Engineer: The target is a putative ribonucleotide reductase, with this sequence: MKVIYDSKTGNVERFVKKLPFPCFSVKEVDRLDEPFILITFTTGMGQCPDTSLNFLEVNGEHLKGVISSGNRVWGRMFGAAADIISAEYNAPVLYKFELSGDSHDVDMVIKEVNNIVKMG

The starting design is a 93-residue minibinder: PPLSPKEAEEVMLEFGRVVAENADYVRKNQDEIVARMARYMSPEDADAVLSFGIQLAERDAEKIVRDVKEELDEAELAQLVEHTKIAIRVLQQ

Computed backbone of the complex, before any changes:
Amino acid sequence: MKVIYDSKTGNVERFVKKLPFPCFSVKEVDRLDEPFILITFTTGMGQCPDTSLNFLEVNGEHLKGVISSGNRVWGRMFGAAADIISAEYNAPVLYKFELSGDSHDVDMVIKEVNNIVKMG
Amino acid sequence: PPLSPKEAEEVMLEFGRVVAENADYVRKNQDEIVARMARYMSPEDADAVLSFGIQLAERDAEKIVRDVKEELDEAELAQLVEHTKIAIRVLQQ
């Protein structure tokens, strides 16, 4: 299972560096013909970044799950990028974490990635 | 005109104070406040901005403002400040 990430201000980049498996930026991958999970961020007060949407326009049929960074101050819009992507591509929202995440968030994402591999 | 980071900070901190001063009203009337704000912005933005104000009032406002200023680009921050000014006006009527 490939893990692809998108990052603007470094939050997601810092998070994925804590994971025990390799993660590849949307900037490094043009076409991916195998199953993947996307870890992205939420822009503004609850929008999906264009860079993630552009990547998914090409690769979205292989998307198996989505995770988003966000900020809890936005309430229901926390991590809304994952919800937008989930609705458009019929992939489950696996997790949402705040900013660059903590060790609990890392443990939960590892668990979710392992779970989706079992389903596949 | 360009929005300075200090001007943006002052507006956001003021919003937290206004929400704190009206805490009982805000708690009891969130849907109505969102509806009044939604005349000037999307309902989703109104809901997010009111949540932001509540968090400023209840948590470490200076840390929240610092985090938001790092997360948003200039255009996003300008939009948030405009929406925040609207929210302040709504709460003071």
């Amino acid at each position: 299972m490939k893990v692809i990430y998108d990052s603007k201000t470094g939050n997601v980049e810092r998070f994925v560096k804590k994971l025990p498996f390799p993660c590849f930026s949307v900037k490094e991958v043009d076409r991916l013909d195998e199953p993947f999970i996307l870890i992205t961020f939420t822009t503004g007060m609850g929008q999906c970044p264009d860079t993630s949407l552009n990547f998914l326009e090409v690769n979205g049929e292989h998307l198996k799950g989505v995770i988003s960074s966000g900020n809890r101050v936005w309430g229901r819009m926390f991590g809304a990028a994952a919800d937008i992507i989930s609705a458009e591509y019929n992939a489950p929202v696996l997790y949402k974490f705040e900013l660059s995440g903590d060790s609990h968030d890392v443990d939960m994402v590892i668990k979710e990635v392992n779970n989706i591999v079992k389903m596949g | 005109p360009p929005l300075s980071p200090k001007e943006a900070e002052e507006v956001m901190l003021e919003f937290g104070r206004v929400v704190a001063e009206n805490a009982d009203y805000v708690r009891k009337n969130q849907d109505e406040i969102v509806a009044r704000m939604a005349r000037y912005m999307s309902p989703e933005d109104a809901d997010a901005v009111l949540s932001f104000g509540i968090q400023l009032a209840e948590r470490d406002a200076e840390k929240i403002v610092r985090d938001v200023k790092e997360e948003l680009d200039e255009a996003e921050l300008a939009q948030l400040v405009e929406h925040t000014k609207i929210a302040i006006r709504v709460l003071q009527q």

Where do they meet?

Analyst: The site includes the target's helical residues V73 and W74, along with loop residues such as K8, G44, M45, N71, R76 and M77. The binder's second helix lies against M45, V73, W74 and M77 and forms a salt bridge to R76. Its third helix meets N71, V73, W74 and L99, while the following loop and fourth helix reach K8, G44 and W74. All the structures and outcomes we discuss come from a structural model, so they are plausible predictions that no measurement has verified.

Engineer: What does D47S do in the binder's second helix?

Analyst: It is predicted to be neutral. Aspartate forms a salt bridge with target R76, whereas serine only grazes it, and binder F52 also stops packing against target V73. The charge pair appears dispensable. The starting design remains the incumbent, the best so far, on which each mutant is built.

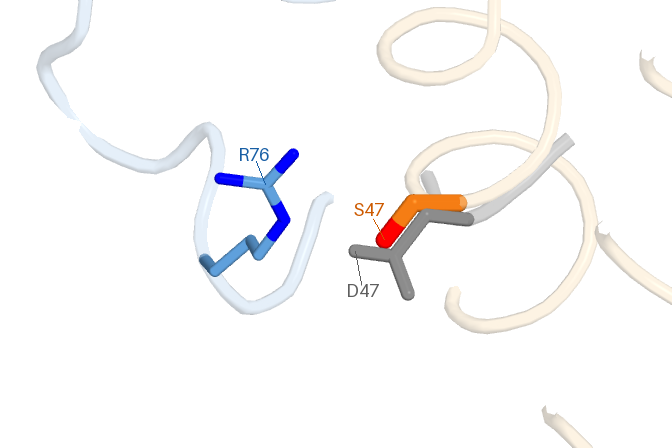
D47S beside target R76, with the old side chain in gray, the new one in orange and the target in blue. In every panel, a dashed line is a polar contact in that particular model; a bond that most other predictions lack is treated as absent in the text.

Engineer: What about V68F and E71W in the third helix, with E76S in the fourth?

Analyst: That mutant comes out far behind in the prediction. Originally, V68 rests on target W74, E71 hydrogen-bonds to target N71, and E76 engages target K8 and the G44 backbone. The mutant cannot be placed reliably on the target. Added bulk or lost polar groups could be responsible, but the combination does not single out a cause.

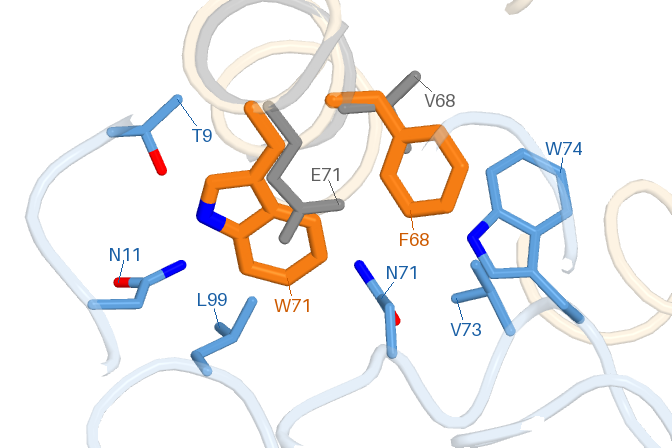
E71W and V68F, superimposed on the earlier design's pose, with target T9, N11, N71, V73, W74 and L99.

Engineer: And R59M, in the loop between the binder's second and third helices?

Analyst: It is predicted to impair binding severely. R59 only brushes target V73 and E98, yet with methionine there the model finds no dependable arrangement of the complex. Such faint contacts do not explain the result.

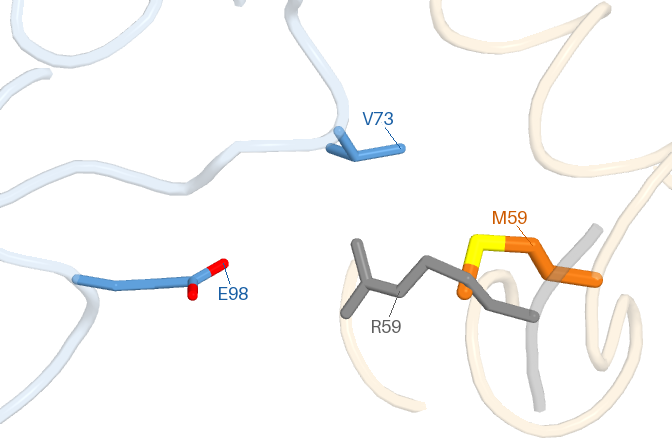
R59M shown with target V73 and E98.

Engineer: How does Q55M in the second helix fare alongside E70S and E71T in the third?

Analyst: The modelled interface deteriorates sharply. In the incumbent, Q55 lies against target V73, E70 scarcely reaches target T9, and E71 hydrogen-bonds to target N71 while touching L99. Threonine might be too short to replace E71, but the mutant's placement is uncertain and the mutations' effects cannot be separated.

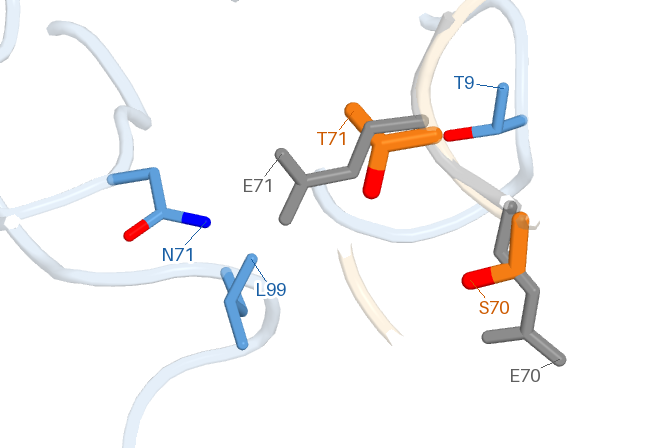
E71T and E70S, overlaid on the earlier design's pose, near target T9, N71 and L99.

Engineer: What happens with L72M, in the loop after the third helix?

Analyst: This is predicted to improve binding, and the mutant becomes the incumbent. Leucine sits against target G44, and methionine keeps that contact while also reaching target W74. Its longer, flexible side chain probably lets it settle against the indole ring. Elsewhere, binder H83 gains contact with target M45, which may contribute.

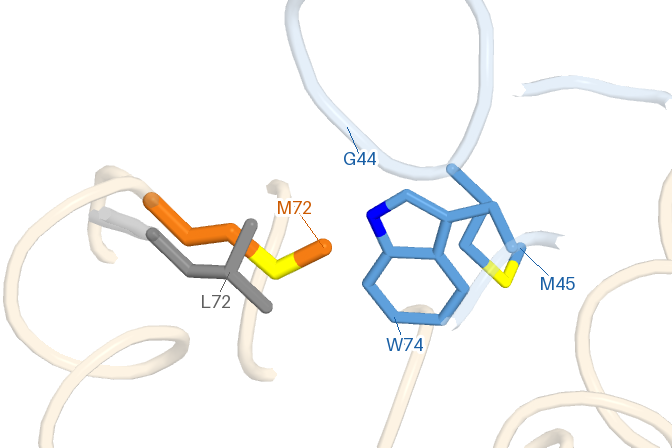
L72M with target G44, M45 and W74.

Engineer: With M72 in place, what does D47Y do?

Analyst: Predicted binding is essentially unchanged, so D47 stays. Tyrosine lies against target R76 in place of the salt bridge, and binder D73 loses its own salt bridge to target K8. Aromatic rings can pair well with arginine, which may offset those losses.

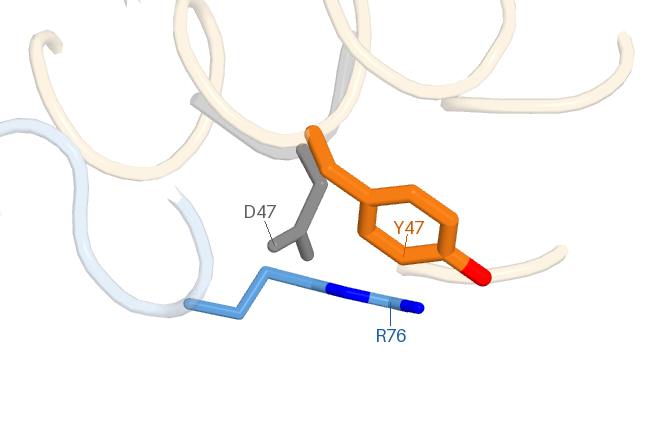
D47Y next to target R76.

Engineer: And M72V in the binder's loop?

Analyst: It is predicted to be strongly deleterious. Methionine touches target G44 and W74, but valine makes no lasting contact with the target. The salt bridge from binder E76 to target K8 also goes, as does the contact of binder H83 with target M45. A short, branched side chain seems unable to span the gap, and may unsettle the neighbouring helix.

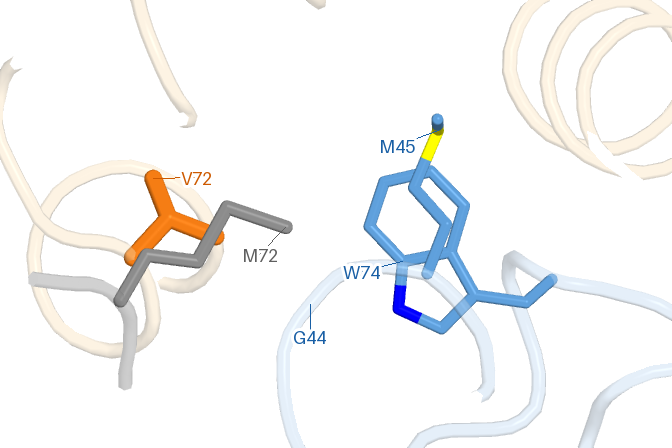
M72V alongside target G44, M45 and W74.

Engineer: What is the effect of V49P in the second helix?

Analyst: The mutant falls far behind in the prediction. Proline still touches target M45, as valine does, but binder E44, D45 and A48 lose their respective contacts with target M77, M45 and W74. Proline lacks the amide hydrogen that bonds to the preceding helical turn, so it probably distorts the stretch carrying those residues.

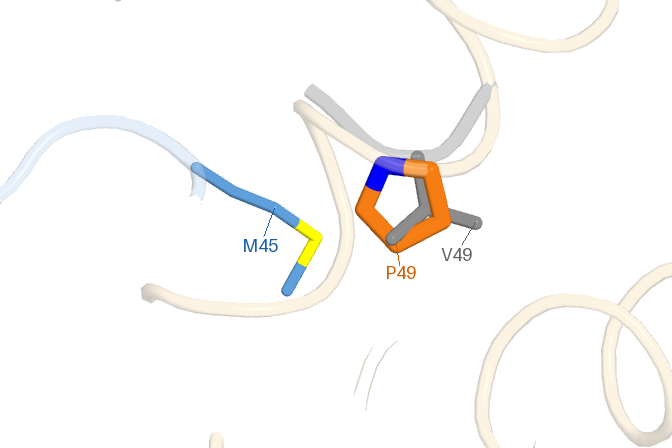
V49P shown with target M45.

Engineer: How about E44D, earlier in that helix?

Analyst: It is predicted to be beneficial, and it joins L72M in the incumbent. Aspartate preserves the contact that glutamate makes with target M77 and adds a salt bridge to target R76. The charge is the same, so the likely advantage is that a side chain shorter by one methylene positions the carboxylate better.

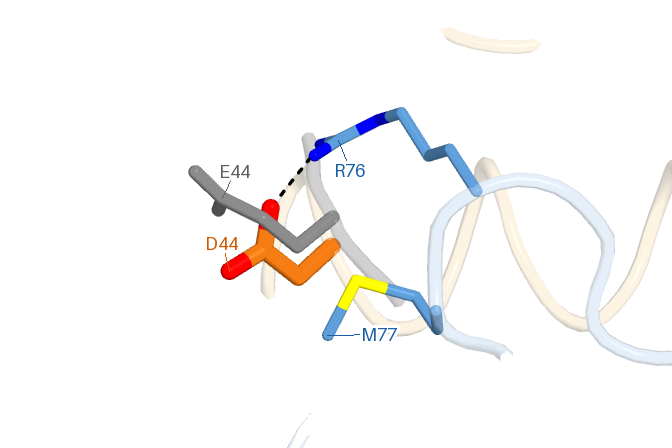
E44D with target R76 and M77.

Engineer: What does D47S do now that the binder has D44?

Analyst: It comes out level in the prediction and is not carried forward. D47 both lies against target R76 and pairs with its charge, while serine hardly reaches it. Binder E71 gains packing against target N71, and binder F52 loses packing against target V73, with no evident net effect.

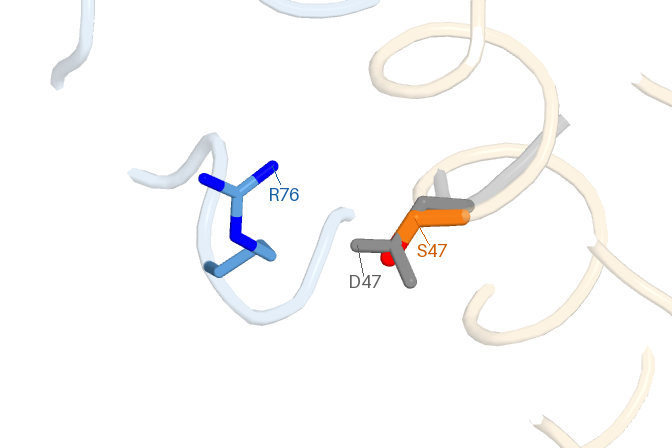
D47S in the D44 background, beside target R76.

Engineer: What about M72E in the loop?

Analyst: That is predicted to impair binding, so methionine stays. Glutamate keeps the contact with target G44 but gives up W74, and new packing between binder A48 and target M45 apparently does not compensate. Glutamate is close to methionine in length, which suggests that the position needs a nonpolar tip as well as reach.

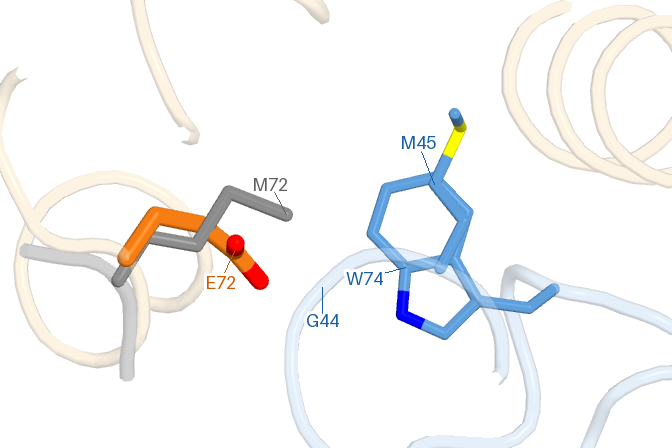
M72E near target G44, M45 and W74.

Engineer: How do E76Q, H83F and T84I fare together in the fourth helix?

Analyst: The modelled interface improves, and all three enter the incumbent. Q76 retains the hydrogen bond that E76 now makes to target T43, but gives up the K8 salt bridge and the contacts with G44. F83 rests on target M45 as histidine does, and position 84 has no persistent target contact before or after. Phenylalanine may be a better nonpolar partner for methionine, but none of these mutations appears alone, so the credit belongs to the set.

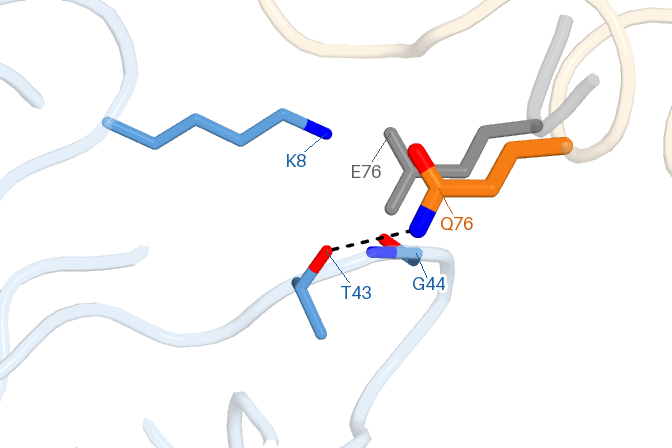
E76Q with target K8, T43 and G44.

Engineer: From there, what about A48F and Q55M in the second helix, with Q76L in the fourth?

Analyst: The combination is predicted to be highly deleterious. In the incumbent, A48 nestles against target W74 and M77, Q55 touches target V73, and Q76 hydrogen-bonds to target T43. The mutant has no trustworthy docked position. Phenylalanine may not fit where alanine does, and leucine's side chain cannot hydrogen-bond, but any of the mutations could be at fault.

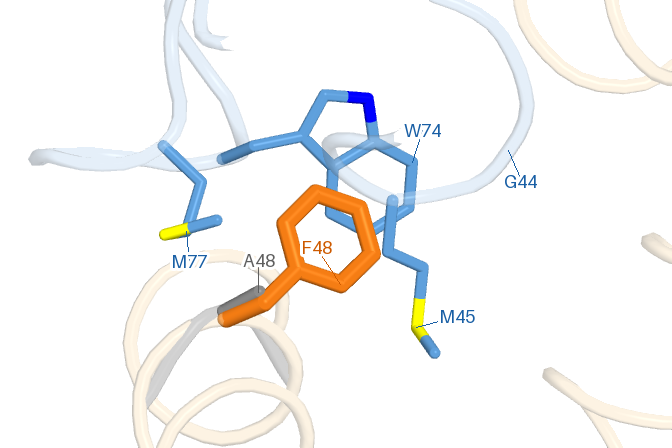
A48F, placed on the earlier design's pose, among target G44, M45, W74 and M77.

Engineer: And D47S on the present incumbent?

Analyst: It is predicted to be neutral here too, and the incumbent stands. This time serine hydrogen-bonds to target R76 in place of the salt bridge. Similar outcomes in different backgrounds suggest that the exact way position 47 meets this arginine matters little.

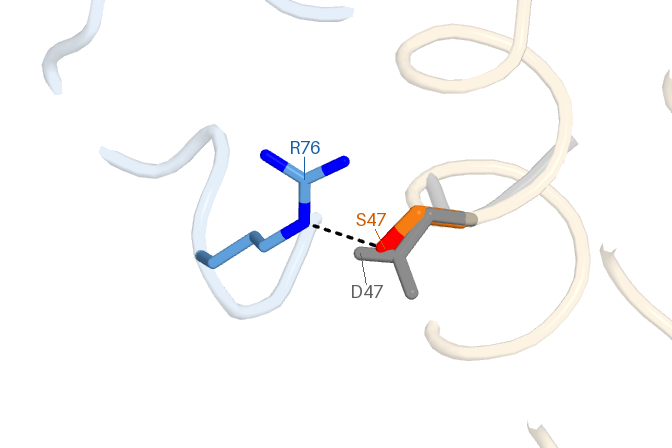
D47S in the background containing Q76, F83 and I84, with target R76.

Engineer: What does L80E do in the fourth helix?

Analyst: It makes the modelled interface deteriorate greatly. Leucine lies against target M45 and W74, and so does glutamate, while binder E71 even gains packing against target N71. The likely problem is chemical: a carboxylate pressed against nonpolar side chains gives up water without gaining a charged partner. Touching the same residues does not make two side chains equivalent.

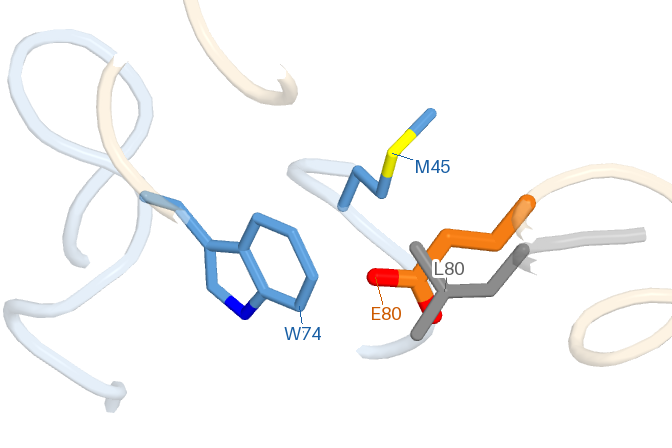
L80E beside target M45 and W74.

Engineer: How does Q55L fare on its own in the second helix?

Analyst: It comes out far behind in the prediction. Both glutamine and leucine touch target V73, and the contact that disappears is elsewhere, between binder L80 and target M45. The branched side chain might shift how the binder sits, but the contacts do not account well for so large an effect.

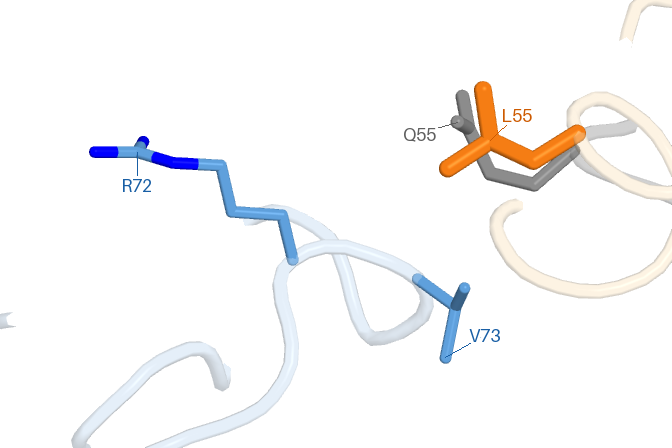
Q55L with target R72 and V73.

Engineer: What about reversing a charge in the binder's loop with R59E?

Analyst: Binding is predicted to be badly impaired. R59 only skims target V73, yet the mutant, like R59M, cannot be positioned with confidence. Since both an uncharged and an acidic replacement fare poorly, arginine may support the binder's own structure or charge balance. The target contacts leave that unresolved.

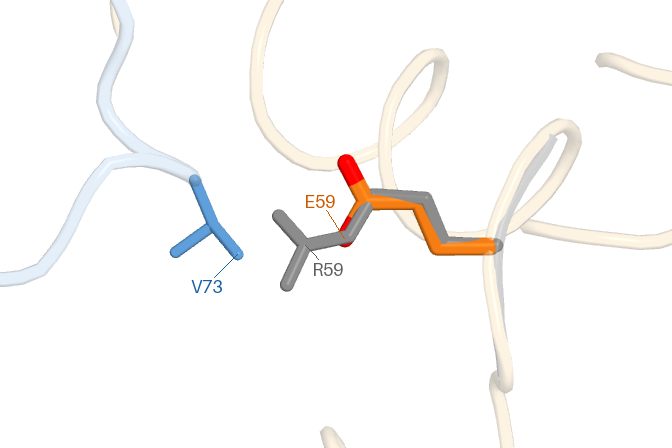
R59E, mapped onto the earlier design's pose, near target V73.

Engineer: And V68F by itself in the third helix?

Analyst: It is predicted to be strongly deleterious. Valine rests on target W74, and phenylalanine touches both W74 and V73. However, binder D45 and V49 lose contact with target M45, and binder F52 loses its backbone hydrogen bond to target V73. The larger ring probably wedges the second helix away, so a local gain in contact costs more elsewhere.

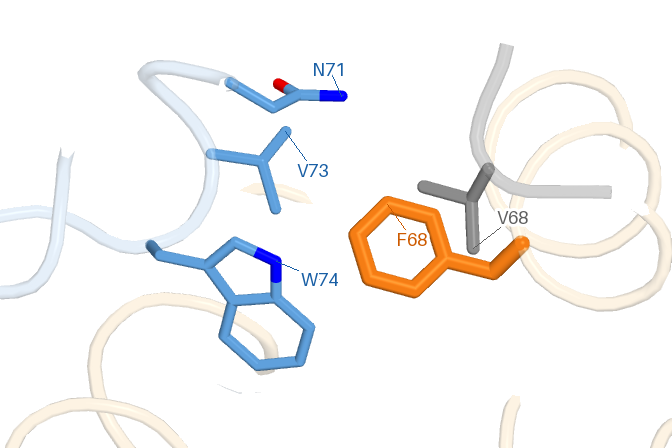
V68F with target N71, V73 and W74.

Engineer: Which design is best overall?

Analyst: The incumbent carrying E44D, L72M, E76Q, H83F and T84I comes out far ahead of the start in the prediction, and its interface is modelled with confidence. Its sequence is: PPLSPKEAEEVMLEFGRVVAENADYVRKNQDEIVARMARYMSPDDADAVLSFGIQLAERDAEKIVRDVKEEMDEAQLAQLVEFIKIAIRVLQQ

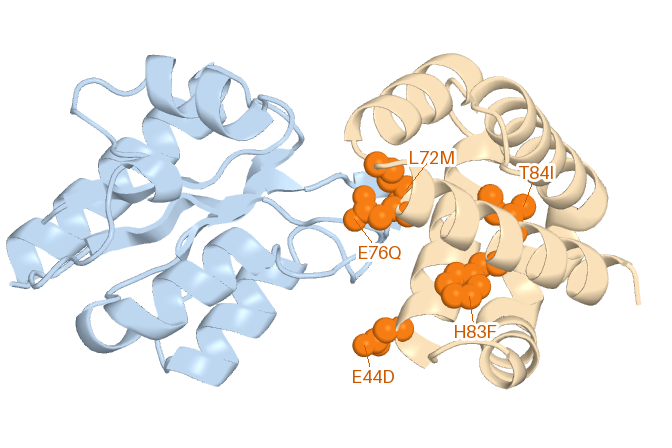
The whole final complex, with the target in pale blue, the binder in pale orange and the side chains that differ from the start as orange spheres.

Engineer: What does this target want from a binder?

Analyst: The predictions favor closely fitted, mostly nonpolar packing around target V73, W74 and M45. Binder A48, F52, V68, M72 and L80 surround W74, while V49, L80 and F83 cover M45, and F52, Q55 and I64 meet V73. Position 72 does best with long, flexible, nonpolar methionine, position 68 with compact valine, and position 80 with uncharged leucine. At 55, glutamine is preferred to leucine despite its nonpolar partner.

Polar contacts accompany that packing. Binder S51 hydrogen-bonds to the target backbone at V73 and G75, and the backbone of binder F52 bonds to that of V73. Binder E71, D73 and Q76 meet target N71, K8 and T43, respectively. Aspartate is favored over glutamate at 44, beside target M77, although its salt bridge to R76 is absent from the final model. Position 47 tolerates aspartate, serine or tyrosine.

The predictions argue against proline at 49, aromatic bulk at 68, a short side chain at 72, and acidic residues at 72 or 80. They also favor keeping binder R59, however little it touches the target.